Student: A tryptophan, one of an adjacent pair, stands out on a helix of our target, Peptidase P60 from Robiginitomaculum sp.

The target's sequence is: MPATDLSSQIVEEVKSWVGTPYRHQASVKGAGCDCLGLVRGVWRSLYKNEPALLPVYSPDWAERSQSELLKNAAEQFLYPVSKPQIASVLLFRMDAASPVKHCGILINQHEFVHAYWNRSVACSAYGRWWKSRLAGAYNFPEIE

The starting binder, an 82-residue helical miniprotein, is: SRAEYKAEMTPLARKLVRLVKYYLANAPFSEAARAYLRSILRSVQYFLEDDNPDPMQLDAMITSRRNLQRVVRREERRLARQ

Computed backbone of the complex, before any changes:
Amino acid sequence: MPATDLSSQIVEEVKSWVGTPYRHQASVKGAGCDCLGLVRGVWRSLYKNEPALLPVYSPDWAERSQSELLKNAAEQFLYPVSKPQIASVLLFRMDAASPVKHCGILINQHEFVHAYWNRSVACSAYGRWWKSRLAGAYNFPEIE
Amino acid sequence: SRAEYKAEMTPLARKLVRLVKYYLANAPFSEAARAYLRSILRSVQYFLEDDNPDPMQLDAMITSRRNLQRVVRREERRLARQ
């Protein structure tokens, strides 16, 4: 196995999901995932398990969730950082008065990979528009 | 295309700017509501400056319009009780 830089491992893994179709509550590379499913897929690649006790959420989270399910999951399983780093999970509020409903993974200073509703997993520019929506950044736990 | 997408979205963006500026100038809303209004304005300005905007920006603007209506209604009810 090449050098054990966790960030490089995460970046390589999340890039391999590019092109995966969007599918609600799915997490199968090449077949379907949603934004949380992308992060879960990277988690499985690193730790060979699932995060325990994931909350049940509605089949279509886009319109109806009032709770901070995604942010709470990040707080439970990942480590918050004050500034995004390469391989950080980025949480976004699409509007400041809405719960966090979107996430992705930063792959370099300028780009992140995410699963966007009704699209495929794609690499997008991490520009001012996305930065203004950042609600938190979190790192994957180190591997022993 | 991203250019056609930008042209289609720009009228919504401009309406949001006008509406938010009107409330910031004229309504005695709480500081929390005013901070929210400023966040919408900043976001829409970033959209207007971006020649190649991300398609998710449309969904975000529709959400902001809906939430703006809710925030304004809540503030107006609060003020009516004073």

Tutor: That tryptophan is the target's W129. All structures and binding effects here are computed, not measured. Each mutant is compared with the parent, the best design so far. The starting binder has no reliable placement on the target, so we cannot say what its residues touch.

Student: Is Q57->R, in the binder's third helix, likely to harm binding?

Tutor: Yes, likely harmful. It adds a positive charge, but the mutant has no reliable placement either, so the cause is unclear.

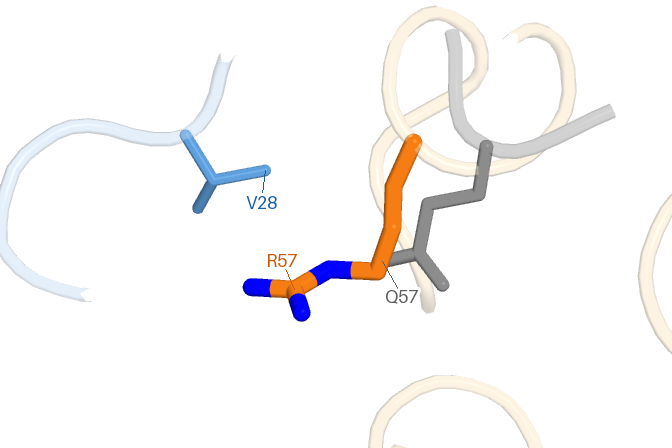
Q57->R near target V28, with the old side chain gray, the new orange and target residues blue. The close-ups each come from a single predicted structure, whose polar contacts are dashed; only those that persist from model to model count as bonds in the text.

Student: Should F47->Y, in the second helix, be avoided?

Tutor: Not necessarily; it's predicted to be neutral. The extra hydroxyl leaves the pose uncertain, and we keep the parent.

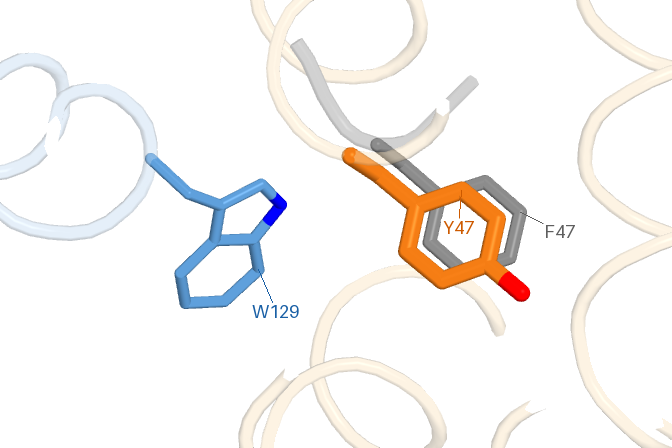
F47->Y near target W129.

Student: How does Y36->W + R66->K, in the second and third helices, alter recognition of the target?

Tutor: Predicted recognition worsens. One substitution enlarges a ring and the other preserves a charge, but neither can be blamed individually.

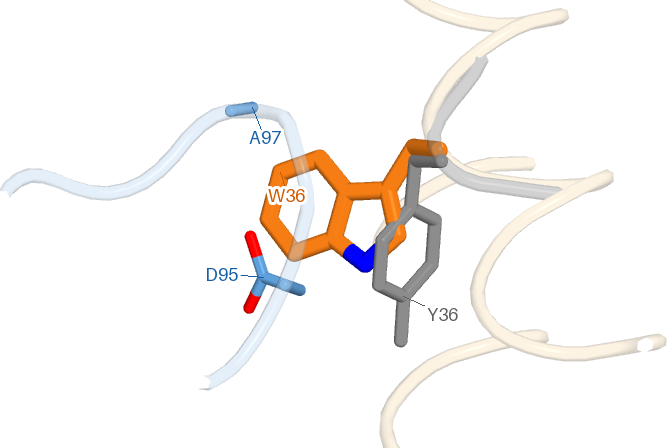
Y36->W near target D95 and A97.

Student: Does A60->Q, in the third helix, strengthen binding?

Tutor: No, predicted binding stays about the same. The longer, polar side chain brings no definite docking arrangement.

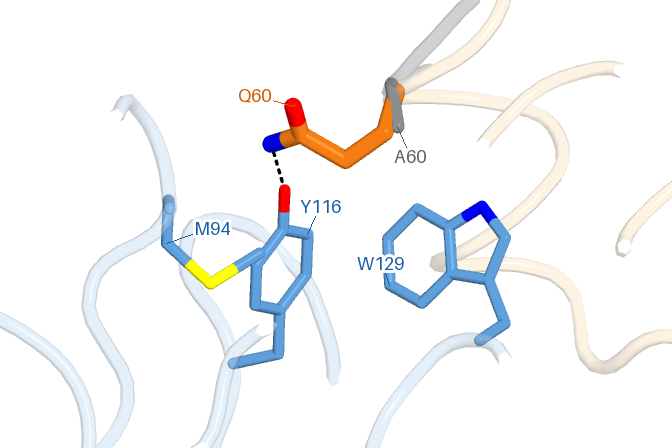
A60->Q near target M94, Y116 and W129.

Student: True or false: A60->S would cost some binding.

Tutor: False; the prediction is essentially unchanged. Serine adds only a hydroxyl to alanine, and the placement remains unresolved.

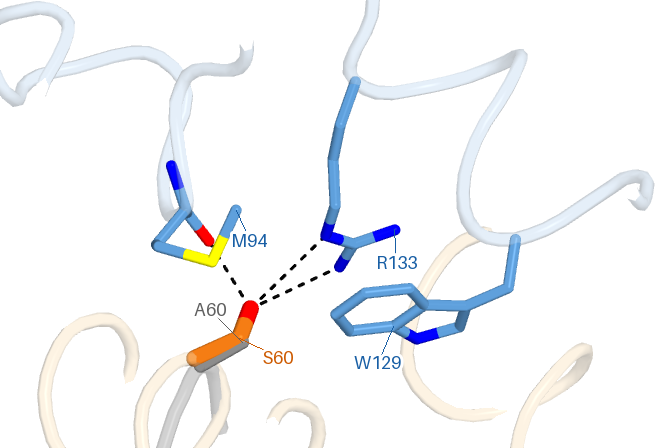
A60->S near target M94, W129 and R133.

Student: Is D54->Q + D59->N + A60->I likely to be harmful?

Tutor: Yes, likely harmful. It removes negative charges from the binder's loop and third helix while adding a branched hydrocarbon. Without a trustworthy pose, those effects cannot be separated.

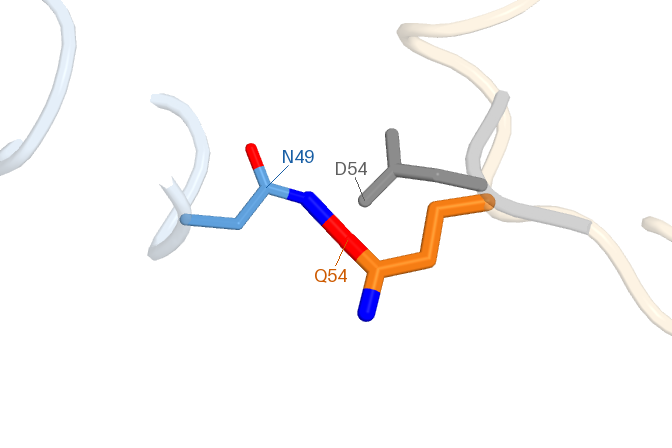
D54->Q near target N49.

Student: Should we avoid Y46->Q + F47->L + P55->I?

Tutor: Yes, predicted binding drops. The second helix loses two aromatic rings and the third loses a proline, with no dependable contacts to show which matters.

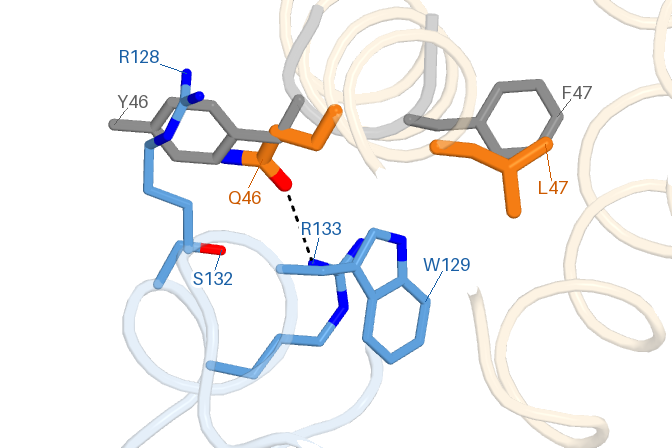
Y46->Q + F47->L near target R128, W129, S132 and R133.

Student: What does A60->V do to recognition?

Tutor: It is predicted to be unchanged. A little more hydrophobic bulk is apparently not enough to settle the binder.

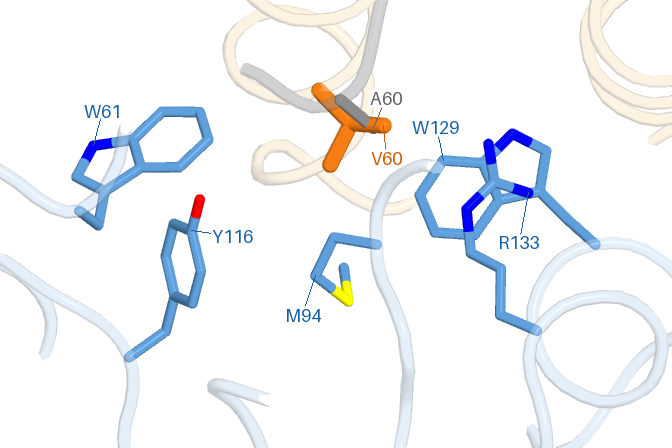
A60->V near target M94, Y116 and W129.

Student: Does N67->Y, further along the third helix, strengthen binding?

Tutor: No, modelled binding gets weaker. A small amide becomes a large ring, but the pose is too uncertain to explain the loss.

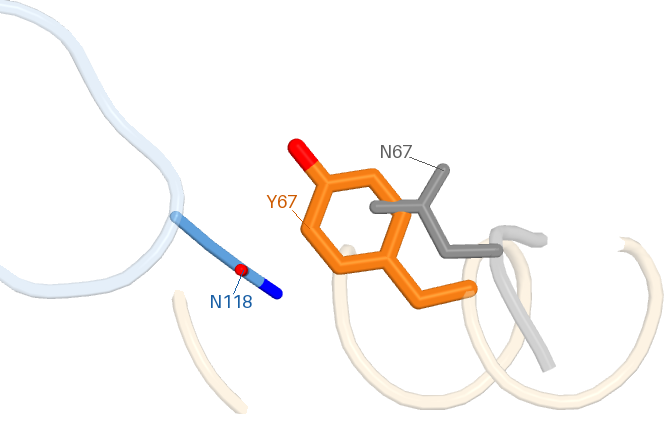
N67->Y near target N118.

Student: True or false: A60->K would cost some binding.

Tutor: True, predicted binding is lost. Since glutamine, serine and valine are tolerated, the positive charge may be responsible, though no contacts confirm it.

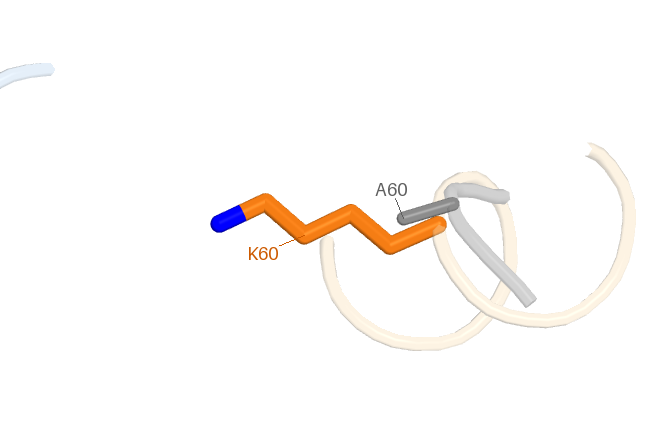
A60->K, with no target residue close enough to draw.

Student: Is Y36->K + N67->P likely to do harm?

Tutor: Yes, likely harmful. Proline inside a helix breaks its backbone hydrogen bonding, a plausible cause, but the binder also loses a ring and remains unplaced.

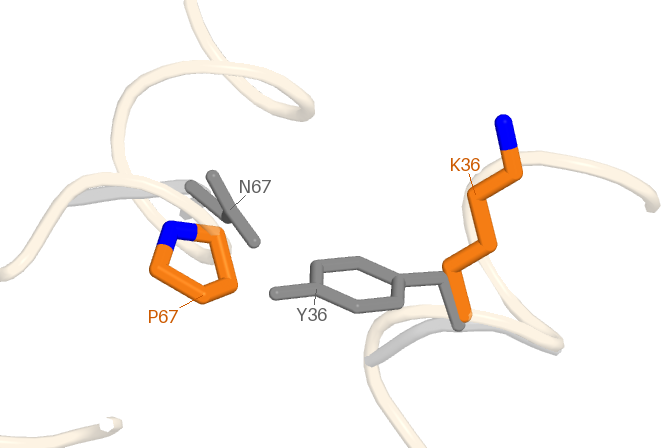
Y36->K + N67->P, with no target residue close enough to draw.

Student: Should M56->L + Q57->D + D59->Y, all early in the third helix, be avoided?

Tutor: Yes, predicted binding falls, with no credible pose to say why. The starting sequence remains the parent.

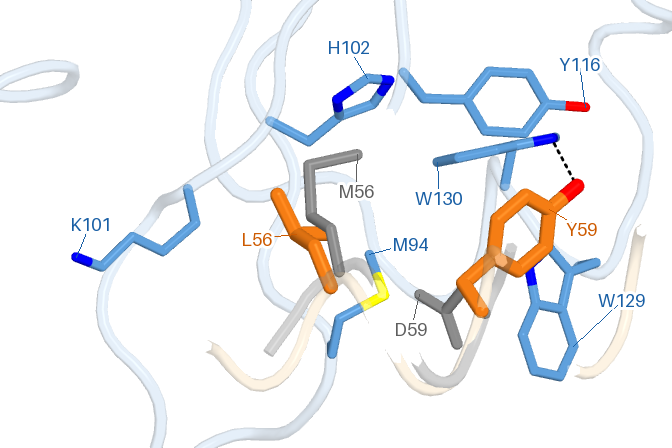
M56->L and D59->Y near target M94, H102, Y116 and W130.

Student: How does M56->I + A60->W alter recognition?

Tutor: Predicted recognition improves, and this mutant becomes the parent. It has a defined pose, with binder I56 against target Y116 and W130, and binder W60 against target W129. Burying hydrophobic side chains among aromatic rings probably anchors the helix, though this mutant alone cannot divide the credit.

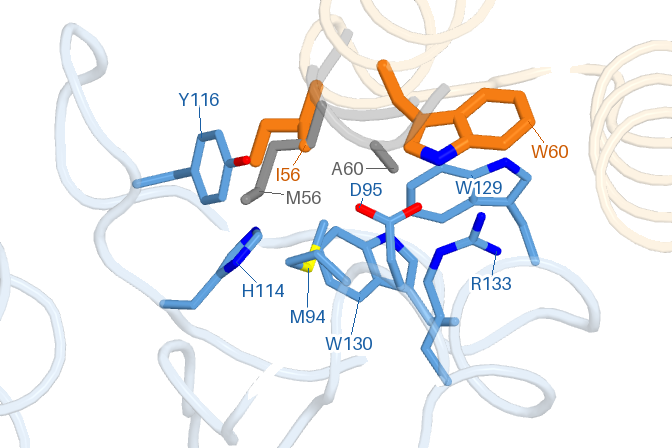
M56->I + A60->W near target M94, Y116, W129 and W130.

Student: Binder I56 rests on target Y116 and W130. Does I56->Q strengthen binding?

Tutor: No, predicted binding weakens and the pose becomes uncertain again. A polar amide is probably costly to bury between those rings.

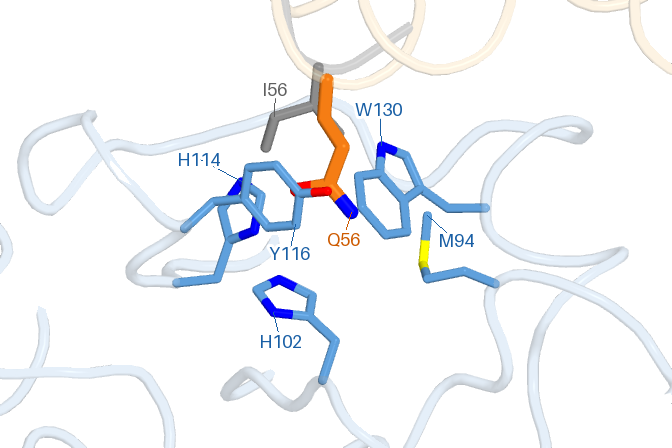
I56->Q near target M94, H102, Y116 and W130.

Student: Binder S43 hydrogen-bonds to target R133, and binder Y46 lies against target R128, W129 and S132. True or false: S43->P + Y46->E would cost binding.

Tutor: True, the predicted loss is large, and the defined pose disappears. Proline removes the hydroxyl and may distort the second helix, while glutamate puts a charge where a ring lay. Either could be responsible.

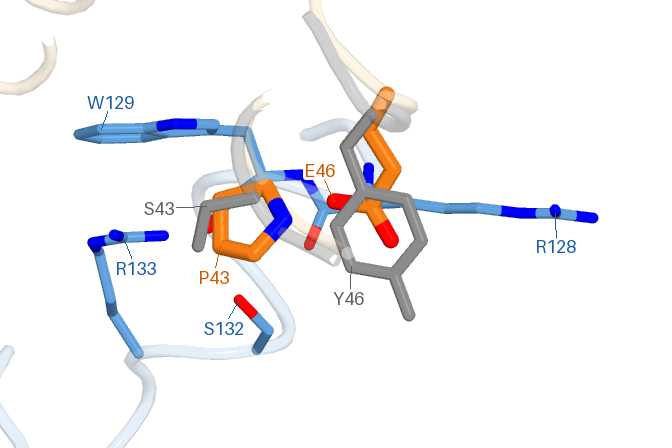
S43->P + Y46->E near target R128, W129, S132 and R133.

Student: The parent's I56 still touches target Y116 and W130. Is I56->M likely to be harmful?

Tutor: No, likely beneficial, and we carry it forward. Methionine keeps both contacts and also reaches target M94 and H102, so its longer, flexible chain seems to fill the pocket better. This parent differs from the start only by A60->W, which credits that tryptophan with the predicted gain so far.

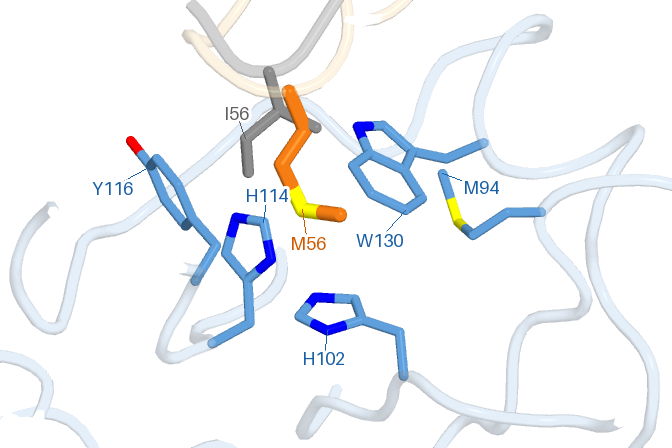
I56->M near target M94, H102, Y116 and W130.

Student: Binder P55 sits against target Y116 and R119. Should P55->M be avoided?

Tutor: No, it boosts predicted binding and joins the parent. M55 touches only R119, so local contacts don't explain the gain. Elsewhere, binder Y36 now meets target D95 and hydrogen-bonds to it, perhaps because the binder seats a little differently.

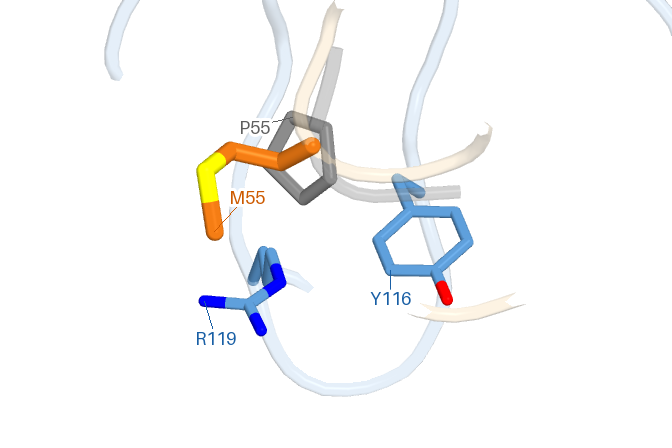
P55->M near target Y116 and R119.

Student: D54, in the binder's loop, nestles against target S124 and W130 and hydrogen-bonds to both. How does D54->F alter recognition?

Tutor: Predicted recognition worsens sharply, and no reliable pose remains. Phenylalanine cannot make those hydrogen bonds and may be too bulky for the spot.

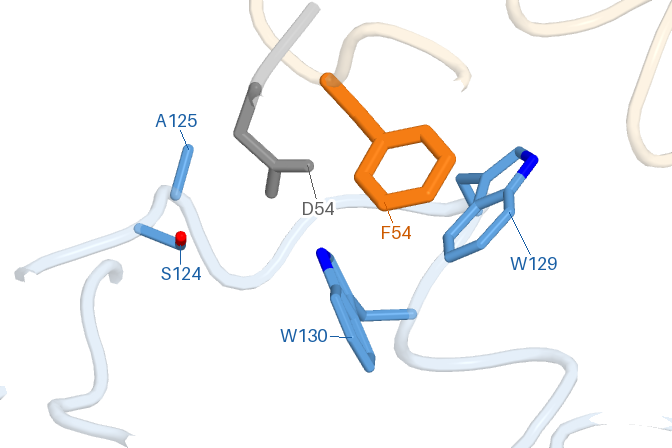
D54->F near target S124, A125, W129 and W130.

Student: Binder P11, in the first helix, has no lasting target contact. Binder Y46 touches target R128, W129 and S132, and binder W60 touches W129. Does P11->A + Y46->L + W60->Y strengthen binding?

Tutor: Yes, predicted binding strengthens greatly, and we keep all three. Y60 retains target W129, adds contact with M94 and hydrogen-bonds to that residue's backbone. L46 keeps R128 and W129 but loses S132, and binder S43 gains a backbone hydrogen bond to W129. A11 stays off the interface, though it may steady its helix. Tyrosine's combination of ring and hydroxyl is an appealing explanation, but no substitution is isolated here.

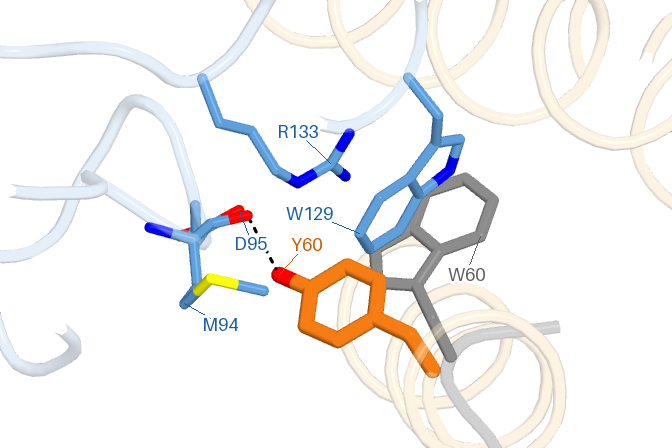
W60->Y near target M94, D95, W129 and R133.

Student: Which design is best overall?

Tutor: That last mutant, which carries P11->A + Y46->L + P55->M + A60->Y relative to the start. It is predicted to bind far better, with a confidently modelled interface.

Its sequence is: SRAEYKAEMTALARKLVRLVKYYLANAPFSEAARAYLRSILRSVQLFLEDDNPDMMQLDYMITSRRNLQRVVRREERRLARQ

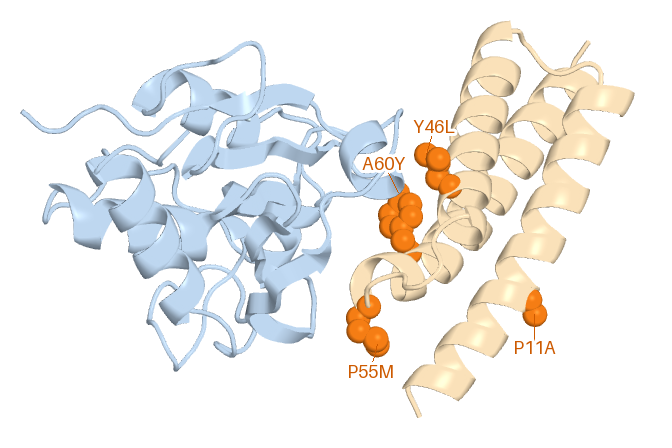
The final complex, with the target pale blue, the binder pale orange and side chains that differ from the start as orange spheres.

Student: So what does this target want from a binder?

Tutor: The predictions favor covering its aromatic patch. Binder position 60 wants a large ring against target W129, with tyrosine also bonding to the M94 backbone. Position 56 wants a hydrophobic chain, preferably methionine, among target M94, H102, Y116 and W130. Binder L46 and Q57 add further cover for W129, and methionine is favored over proline at 55, beside target Y116 and R119.

Polar contacts surround that core. Binder D54 hydrogen-bonds to target S124 and W130, binder S43 to target W129 and R133, and binder Y36 and N67 to target D95. Binder E49 and D59 form salt bridges with target R128 and R119 respectively. Most of these are supported by the modelled structure rather than by single substitutions.

The predictions argue against glutamine at binder position 56, phenylalanine at 54, and proline at 43 combined with glutamate at 46. In the starting background they also disfavor arginine at 57, lysine at 60 and tyrosine at 67.